The target is ClpS, the ATP-dependent Clp protease adapter protein, from Cyclonatronum. The site is a mostly helical surface that mixes nonpolar side chains with polar and charged ones, and the binder is a nanobody.

Target sequence, possibly a single domain: MKTIQSPGDPVSKSLFQRFSGPQEYDPENEDSFGPAEEVKDKVEEPPRYVVYLLNDDYSTFDFVVHVLVSIFRKSVEDAIRITNEVHHKGKGVCGMYTRQIAETKIMLVEEASSSAGFPLRAVMEEA

Starting nanobody: DVQLQASGGGSVQAGGSLRLSCVASQNILLFIAIGWYRQVPGSQRERVALIMPYIIQYAGSVEGRFTISRDNAKNSIYLQMNNLKPEDSAVYYCRALADGIYWGQGTQVTVSS

Here is the predicted structure of the unmutated complex.
């Protein structure tokens, strides 16, 4: 991302509502009783997808931060950190979700980007 | 579910002004984006103005003549339209992007030459 640096306008936390973090699904805890190699479909967790934002040369820093806060429910501090990651590493992790939620997040990014005139994209990968 | 109520349309002579209002049923600070679109019969809706935190954008054809603003206490946005031209005649729609895309009902703007 070529950050067209916002004209000295740091993101004000007073303009963003605090939402829960990006935990649409918490994959951390499976049963704690060790691995049972039973073939039972009802004990398998659904596939999860990591969603990334991809760097581009035109989306502004402020727009990417706004997307991370409003769509991915990041704190302002985390959104700034992830925005820098996108800029410097070419992509940044936005969260991990079930397939349907990940698809919805990607659609929201596409619509926000199209509406604002930026080419910002999100993609998903099975985790 | 987001509901949007647009108002303020009407008829005006070229060079005149109108102000559109849109009231949302939810706190507009929680939206990803909110703004105004317009449509003439037989064409697709086109973006007129968009507001996000720290981002305001206009279609090139209205820049310098139209101003979008918001009043967070009233959950409202406004479109001040100055120096109106016949080509600004259209149905104007308020639109919000939140957990989906939401449209208000249209309000007609008619500009006579």
């Amino acid at each position: 991302m070529k950050t067209i640096q916002s004209p000295g306008d740091p993101v004000s936390k007073s303009l963003f509502q605090r939402f829960s973090g990006p935990q649409e699904y918490d994959p951390e805890n499976e049963d704690s009783f060790g691995p049972a190699e039973e073939v039972k479909d009802k004990v398998e967790e659904p596939p999860r997808y990591v969603v990334y934002l991809l760097n581009d040369d035109y989306s502004t820093f402020d727009f990417v931060v706004h997307v991370l806060v409003s769509i991915f429910r990041k704190s302002v501090e985390d959104a700034i950190r992830i925005t820098n990651e996108v800029h410097h590493k070419g992509k940044g992790v936005c969260g991990m979700y079930t397939r349907q939620i990940a698809e919805t997040k990607i659609m929201l990014v596409e619509e926000a980007s199209s509406s604002a005139g930026f080419p910002l994209r999100a993609v998903m990968e099975e985790a | 579910d987001v509901q949007l109520q647009a108002s303020g349309g009407g008829s005006v002579q070229a060079g005149g002004s109108l102000r559109l209002s849109c009231v949302a049923s939810q706190n507009i600070l929680l939206f990803i984006a909110i703004g105004w679109y317009r449509q003439v019969p037989g064409s697709q809706r086109e973006r007129v103005a968009l507001i996000m935190p720290y981002i305001i954008q206009y279609a090139g054809s209205v820049e310098g003549r139209f101003t979008i603003s918001r009043d967070n206490a009233k959950n409202s946005i406004y479109l001040q339209m100055n120096n109106l031209k016949p080509e600004d005649s259209a149905v104007y729609y308020c639109r919000a992007l939140a957990d989906g895309i939401y449209w208000g009902q249209g309000t007609q703007v008619t500009v006579s030459s």

Residues are numbered sequentially along each chain, not by an antibody scheme. All structures and binding changes described here are computational predictions, not experimental observations.

At the outset, the binder's CDR1 and CDR2 meet the target stretch from F63 to I71. CDR2, CDR3 and framework residue R47 reach a second stretch, from E111 to A116. Each design is made from, and compared with, the parent, meaning the best design so far.

## Design 1: L30→I and L97→T

Binder L30 in CDR1 has no steady target contact, while L97 in CDR3 packs against target E111 and A112. The design ranks far lower and has no reliable pose. A smaller, polar residue at 97 may weaken the packing, but the edits are not separated.

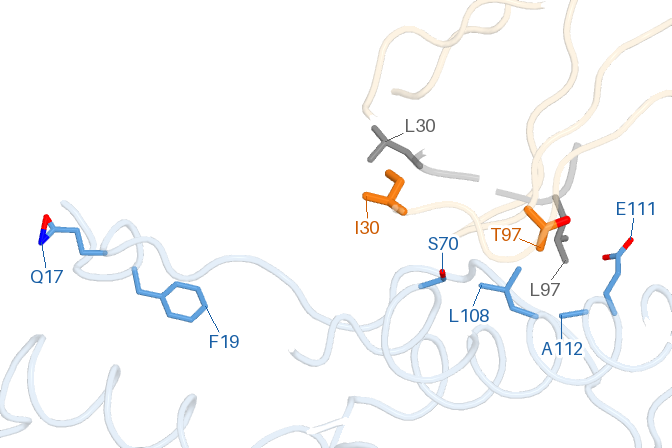
L97→T and L30→I with target S70, L108, E111 and A112; old side chains are gray, new ones orange and target residues blue. Only one of the repeated predictions is pictured each time, with dashes for its possible hydrogen bonds; the text counts only contacts that most of the models share.

## Design 2: I32→S

In CDR1, I32 rests against target S70, I71 and L108, and its backbone hydrogen-bonds to H66. With serine, the design ranks far lower and cannot be placed with confidence. Serine probably offers too little nonpolar surface to cover I71 and L108.

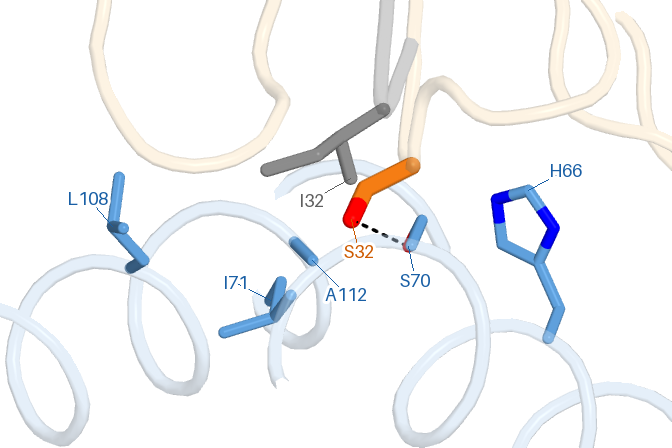
I32→S with target H66, S70, I71 and L108.

## Design 3: L30→S and Y54→G

L30 makes no lasting contact, and Y54 in CDR2 only grazes target D62. The ranking is about the same, and the parent stays. Neither new residue holds a contact, suggesting that both side chains are dispensable in this pose.

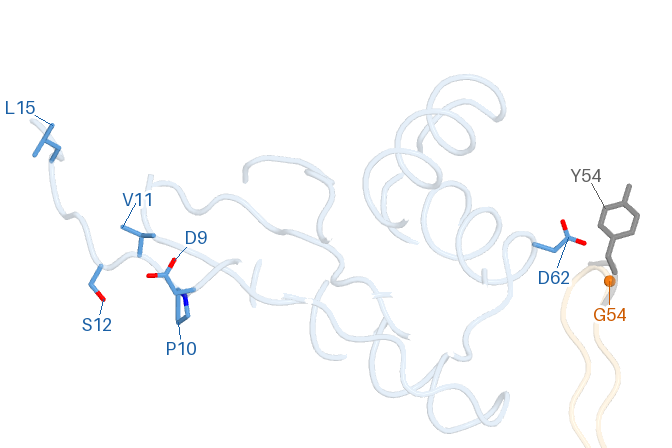
Y54→G with target D62 and residues D9 to S12.

## Design 4: P53→L

P53 in CDR2 packs against target H66. This design ranks higher and becomes the parent. The pose shifts, and leucine only brushes H66, so direct contact does not explain the gain. Removing proline frees the backbone, which may let the loop settle differently.

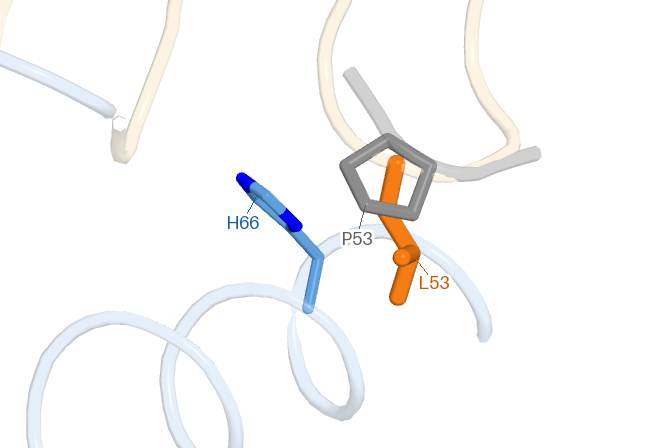
P53→L beside target H66.

## Design 5: M52→L and I101→Y

M52 in CDR2 contacts target F63, H66 and A116, and I101 in CDR3 lies against E111. The pair ranks far lower, with no dependable pose. Branched leucine may lack methionine's reach, or tyrosine may crowd E111; either edit could be responsible.

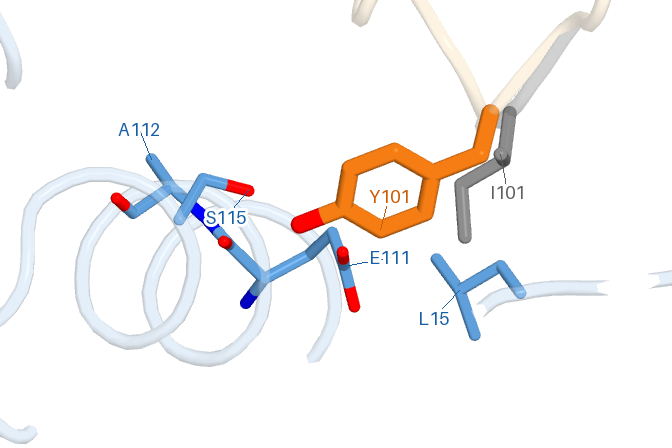
I101→Y with target E111, A112 and S115.

## Design 6: I32→S

The serine edit recurs on the parent carrying L53, where I32 still meets target H66, S70, I71 and L108. Again the design ranks far lower and lacks a trustworthy pose. The apparent need for nonpolar bulk at 32 survives the change in CDR2.

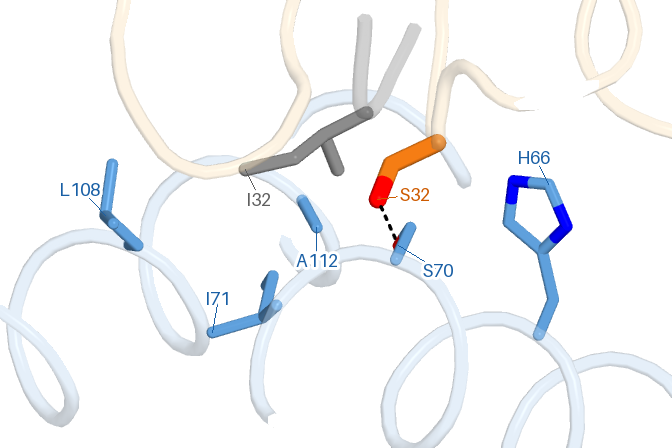
I32→S among target H66, S70, I71, L108 and A112.

## Design 7: L53→N

The parent's L53 touches target H66 only lightly. Asparagine here ranks far lower. In the shifted pose, N53 packs against H66 and binder R47 gains packing on S115, so the contacts do not explain the drop. A polar amide may be costly to shield from water here.

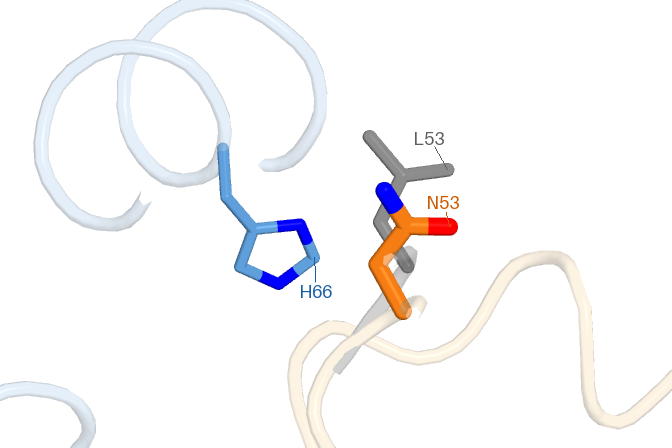
L53→N beside target H66.

## Design 8: I55→W

I55 in CDR2 sits against target F63. The design ranks far lower, and its placement is uncertain. Although tryptophan can pair well with phenylalanine, its large, rigid rings may not fit the space that isoleucine occupies.

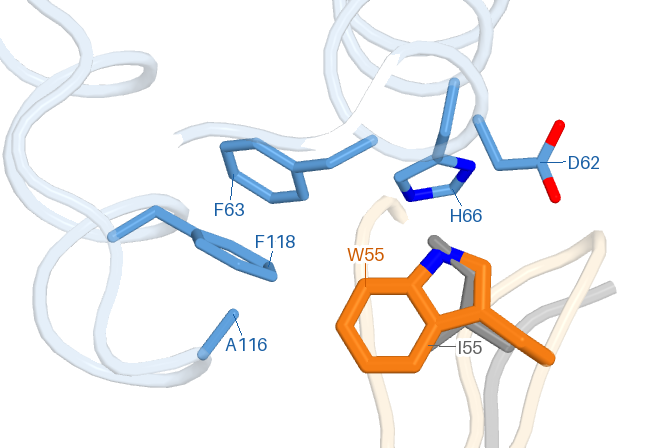
I55→W with target D62, F63, H66 and F118.

## Design 9: A59→N

A59 in CDR2 has no steady contact with the target. The design ranks about level with the parent, which is kept. The pose moves and binder R47 gains packing on target S115, but N59 stays out of the interface, which probably explains the tolerance.

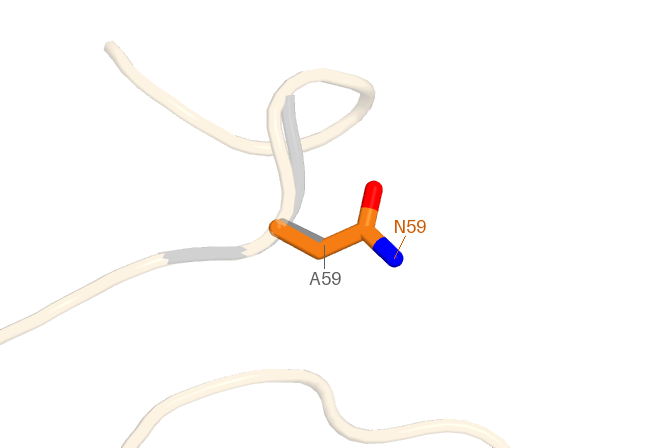
A59→N, with no target residue close enough to draw.

## Design 10: Y102→R

Y102 in CDR3 holds no consistent target contact. The ranking is essentially unchanged, and the edit is not retained. Despite a shift in pose, arginine finds no steady partner, so its charge seems to add little.

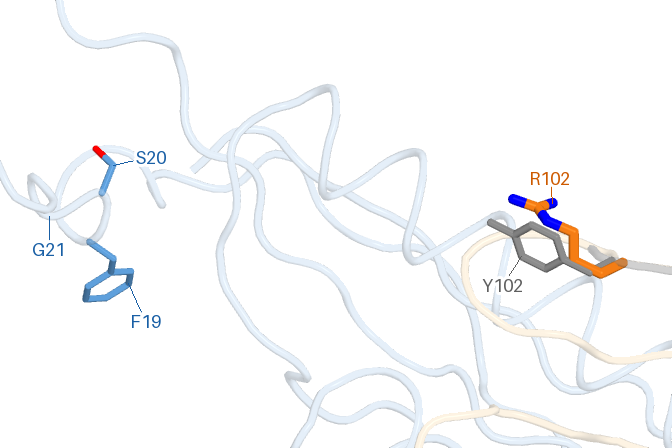
Y102→R with target F19, S20 and G21.

## Design 11: L97→E and A98→R

In this parent, L97 packs against target L108, E111 and A112, and its CDR3 neighbor A98 skims L108. Together the edits rank far lower, leaving no credible pose. Glutamate would put a negative charge beside E111, and arginine would bring charge and bulk toward L108. Both are plausible causes.

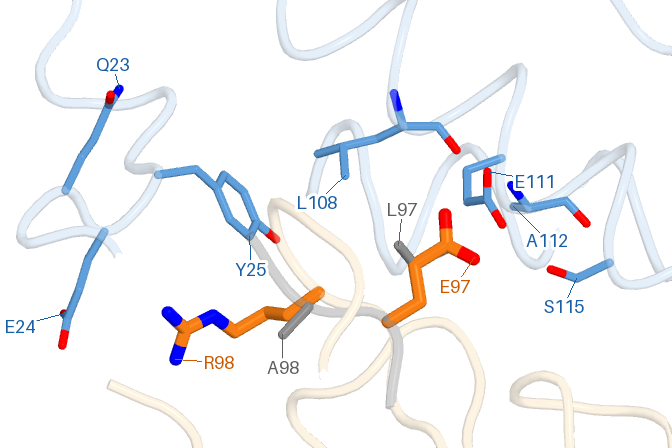
L97→E and A98→R with target L108, E111, A112 and S115.

## Design 12: L53→T

This edit replaces the leucine that brushes target H66. The design ranks lower. The pose shifts, and threonine makes similarly faint contact with H66. As with asparagine, a polar side chain seems to suit the position less well, though the contacts do not show why.

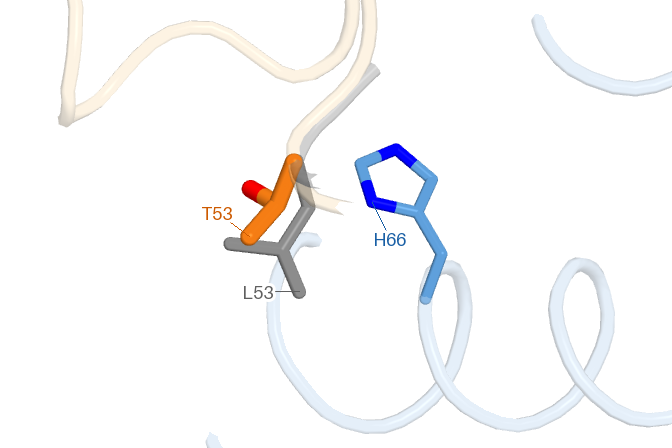
L53→T beside target H66.

## Design 13: I101→V and Y102→N

I101 packs against target E111, while Y102 has no steady partner. The result ranks far lower, without a reliable pose. Since 102 tolerates arginine, suspicion falls on the shortened side chain at 101, but asparagine's own effect is untested.

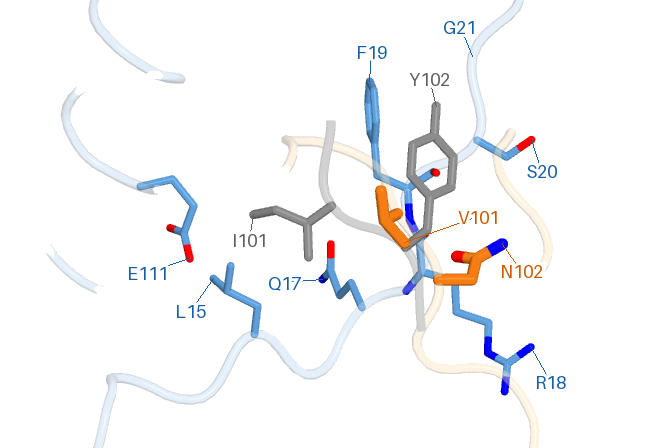
I101→V and Y102→N with target E111 and residues Q17 to G21.

## Design 14: L53→P and A98→S

L53 and A98 lightly touch target H66 and L108, respectively. This combination ranks lower. In a shifted pose, the restored proline packs against H66 and serine still grazes L108. The drop is consistent with undoing design 4, although serine may contribute.

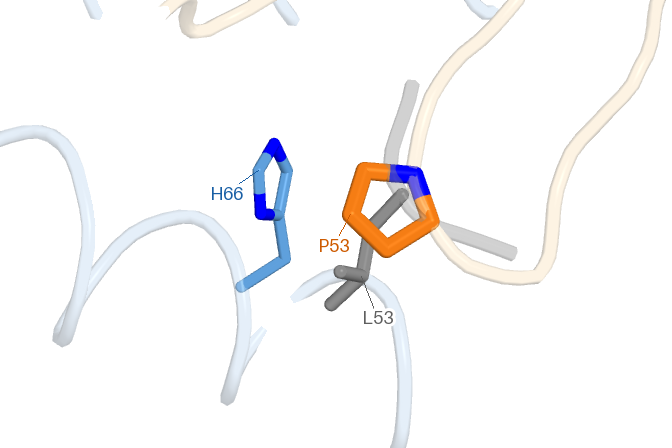
L53→P beside target H66.

## Design 15: I32→P

I32 provides a backbone hydrogen bond to target H66 and packing against S70, I71 and L108. Proline ranks lower. The pose shifts and binder L53 gains a backbone hydrogen bond to H66, while P32 keeps isoleucine's contacts except L108. Its ring probably preserves some nonpolar packing that serine cannot, but lacks isoleucine's reach.

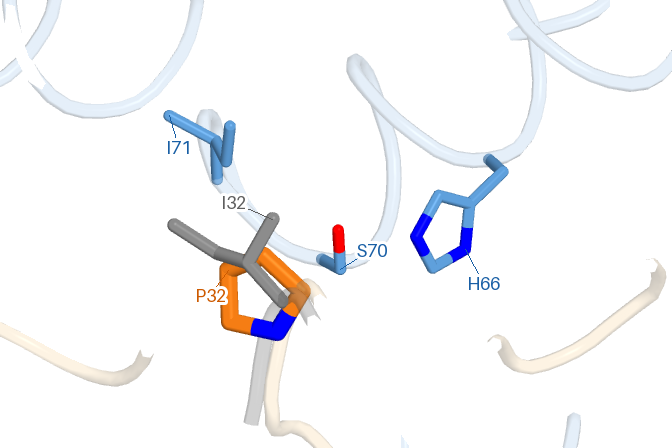
I32→P with target H66, S70 and I71.

## Design 16: L29→S and A33→D

Neither L29 nor A33, both in CDR1, makes steady target contact. The design ranks far higher and becomes the parent, carrying both edits forward with L53. S29 has no steady contact, and D33 just reaches target A112 and S115. As the pose shifts, binder L53 gains a backbone hydrogen bond to H66 and packs against V69.

The benefit may therefore be indirect, through better seating of CDR2, and cannot be assigned to either edit alone. The same hydrogen bond appears in design 15, so it does not guarantee a higher rank.

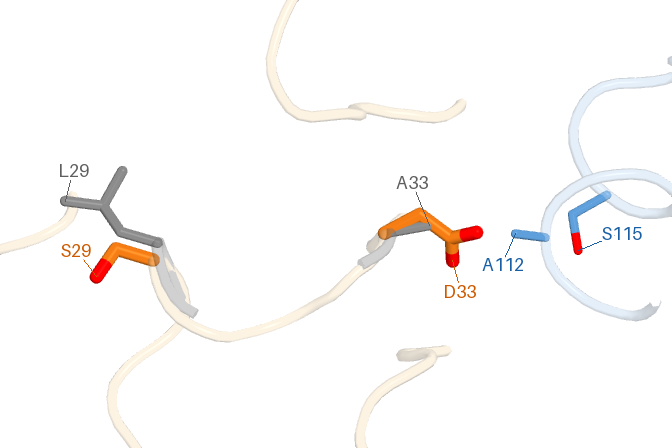
A33→D and L29→S with target A112 and S115.

## Design 17: L50→F and L97→V

L50 in CDR2 lies against target S115 and A116, and L97 against L108, E111 and A112. The design ranks far lower, and no pose is convincing. Phenylalanine may be too bulky, or valine too short. Every replacement of L97 so far accompanies a large drop, but always with a second edit.

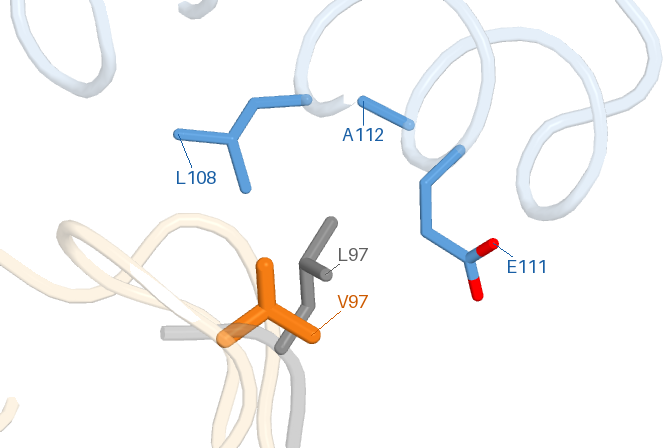
L97→V with target L108, E111 and A112.

## Design 18: Y54→N and G100→P

Y54 now packs against target V65, and G100 in CDR3 skims L108. These edits rank far lower. Neither new residue keeps a steady contact, and the pose shifts. Binder M52, L53 and I55 gain packing on A112, D62 and A116, respectively, but R47 loses its hydrogen bond to the S115 backbone and L50 leaves S115 and A116.

Proline may distort CDR3, or the tyrosine that seemed dispensable in design 3 may matter now that it meets V65.

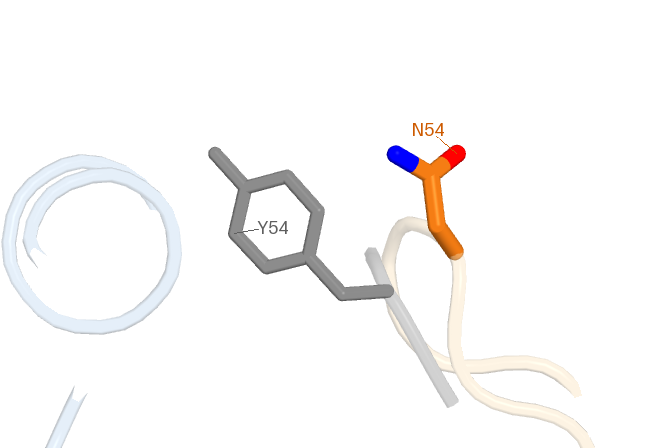
Y54→N, with no target residue near enough to show.

## Design 19: M52→H

M52 bridges target F63, H66 and A116. On its own, this edit ranks far lower and gives no dependable pose. A rigid, polar ring probably cannot fill the space taken by methionine's flexible, nonpolar chain. Leucine's pairing in design 5 leaves open how specific the requirement is.

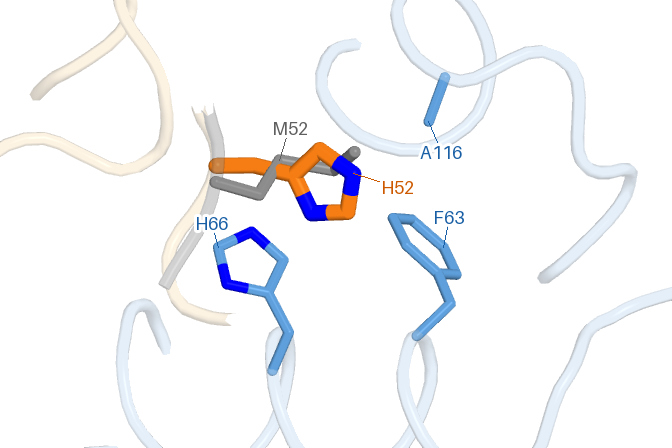
M52→H with target F63, H66 and A116.

## Best design and target preferences

Design 16 is the best overall. It carries L29→S, A33→D and P53→L, ranks far higher than the starting nanobody, and has a confidently predicted interface.

Final sequence: DVQLQASGGGSVQAGGSLRLSCVASQNISLFIDIGWYRQVPGSQRERVALIMLYIIQYAGSVEGRFTISRDNAKNSIYLQMNNLKPEDSAVYYCRALADGIYWGQGTQVTVSS

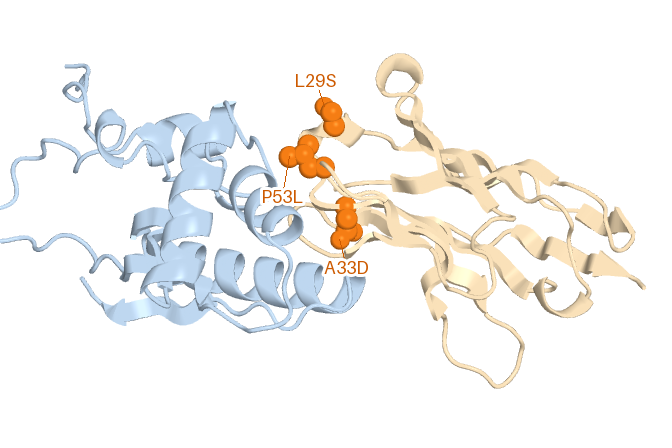
The final complex, with the target pale blue, the binder pale orange and side chains that differ from the start as orange spheres.

The predictions favor nonpolar side chains of closely matched size. Single edits support isoleucine at binder position 32 against target S70, I71 and L108, methionine at 52 between F63, H66 and A116, and isoleucine at 55 against D62 and F63. Leucine is the best residue tried at 53, where it meets H66 and V69. The backbones at 32 and 53 both hydrogen-bond to H66.

Paired edits argue less directly for keeping binder L50 against target S115 and A116, Y54 against V65, L97 against L108, E111 and A112, and I101 against E111. S29 and D33 are favored together.

Polar contacts complete the modelled interface, though no edit tests them. Binder R95 forms a salt bridge with target E111 and a hydrogen bond to S115, while R47 and Q57 hydrogen-bond to the backbones of S115 and A116, respectively.

Positions 30, 59 and 102 each tolerate a substitution without gain. The predictions disfavor serine or proline at 32, histidine at 52, polar residues at 53 and tryptophan at 55, and they suggest caution with added charge at 97 and 98 or proline at 100.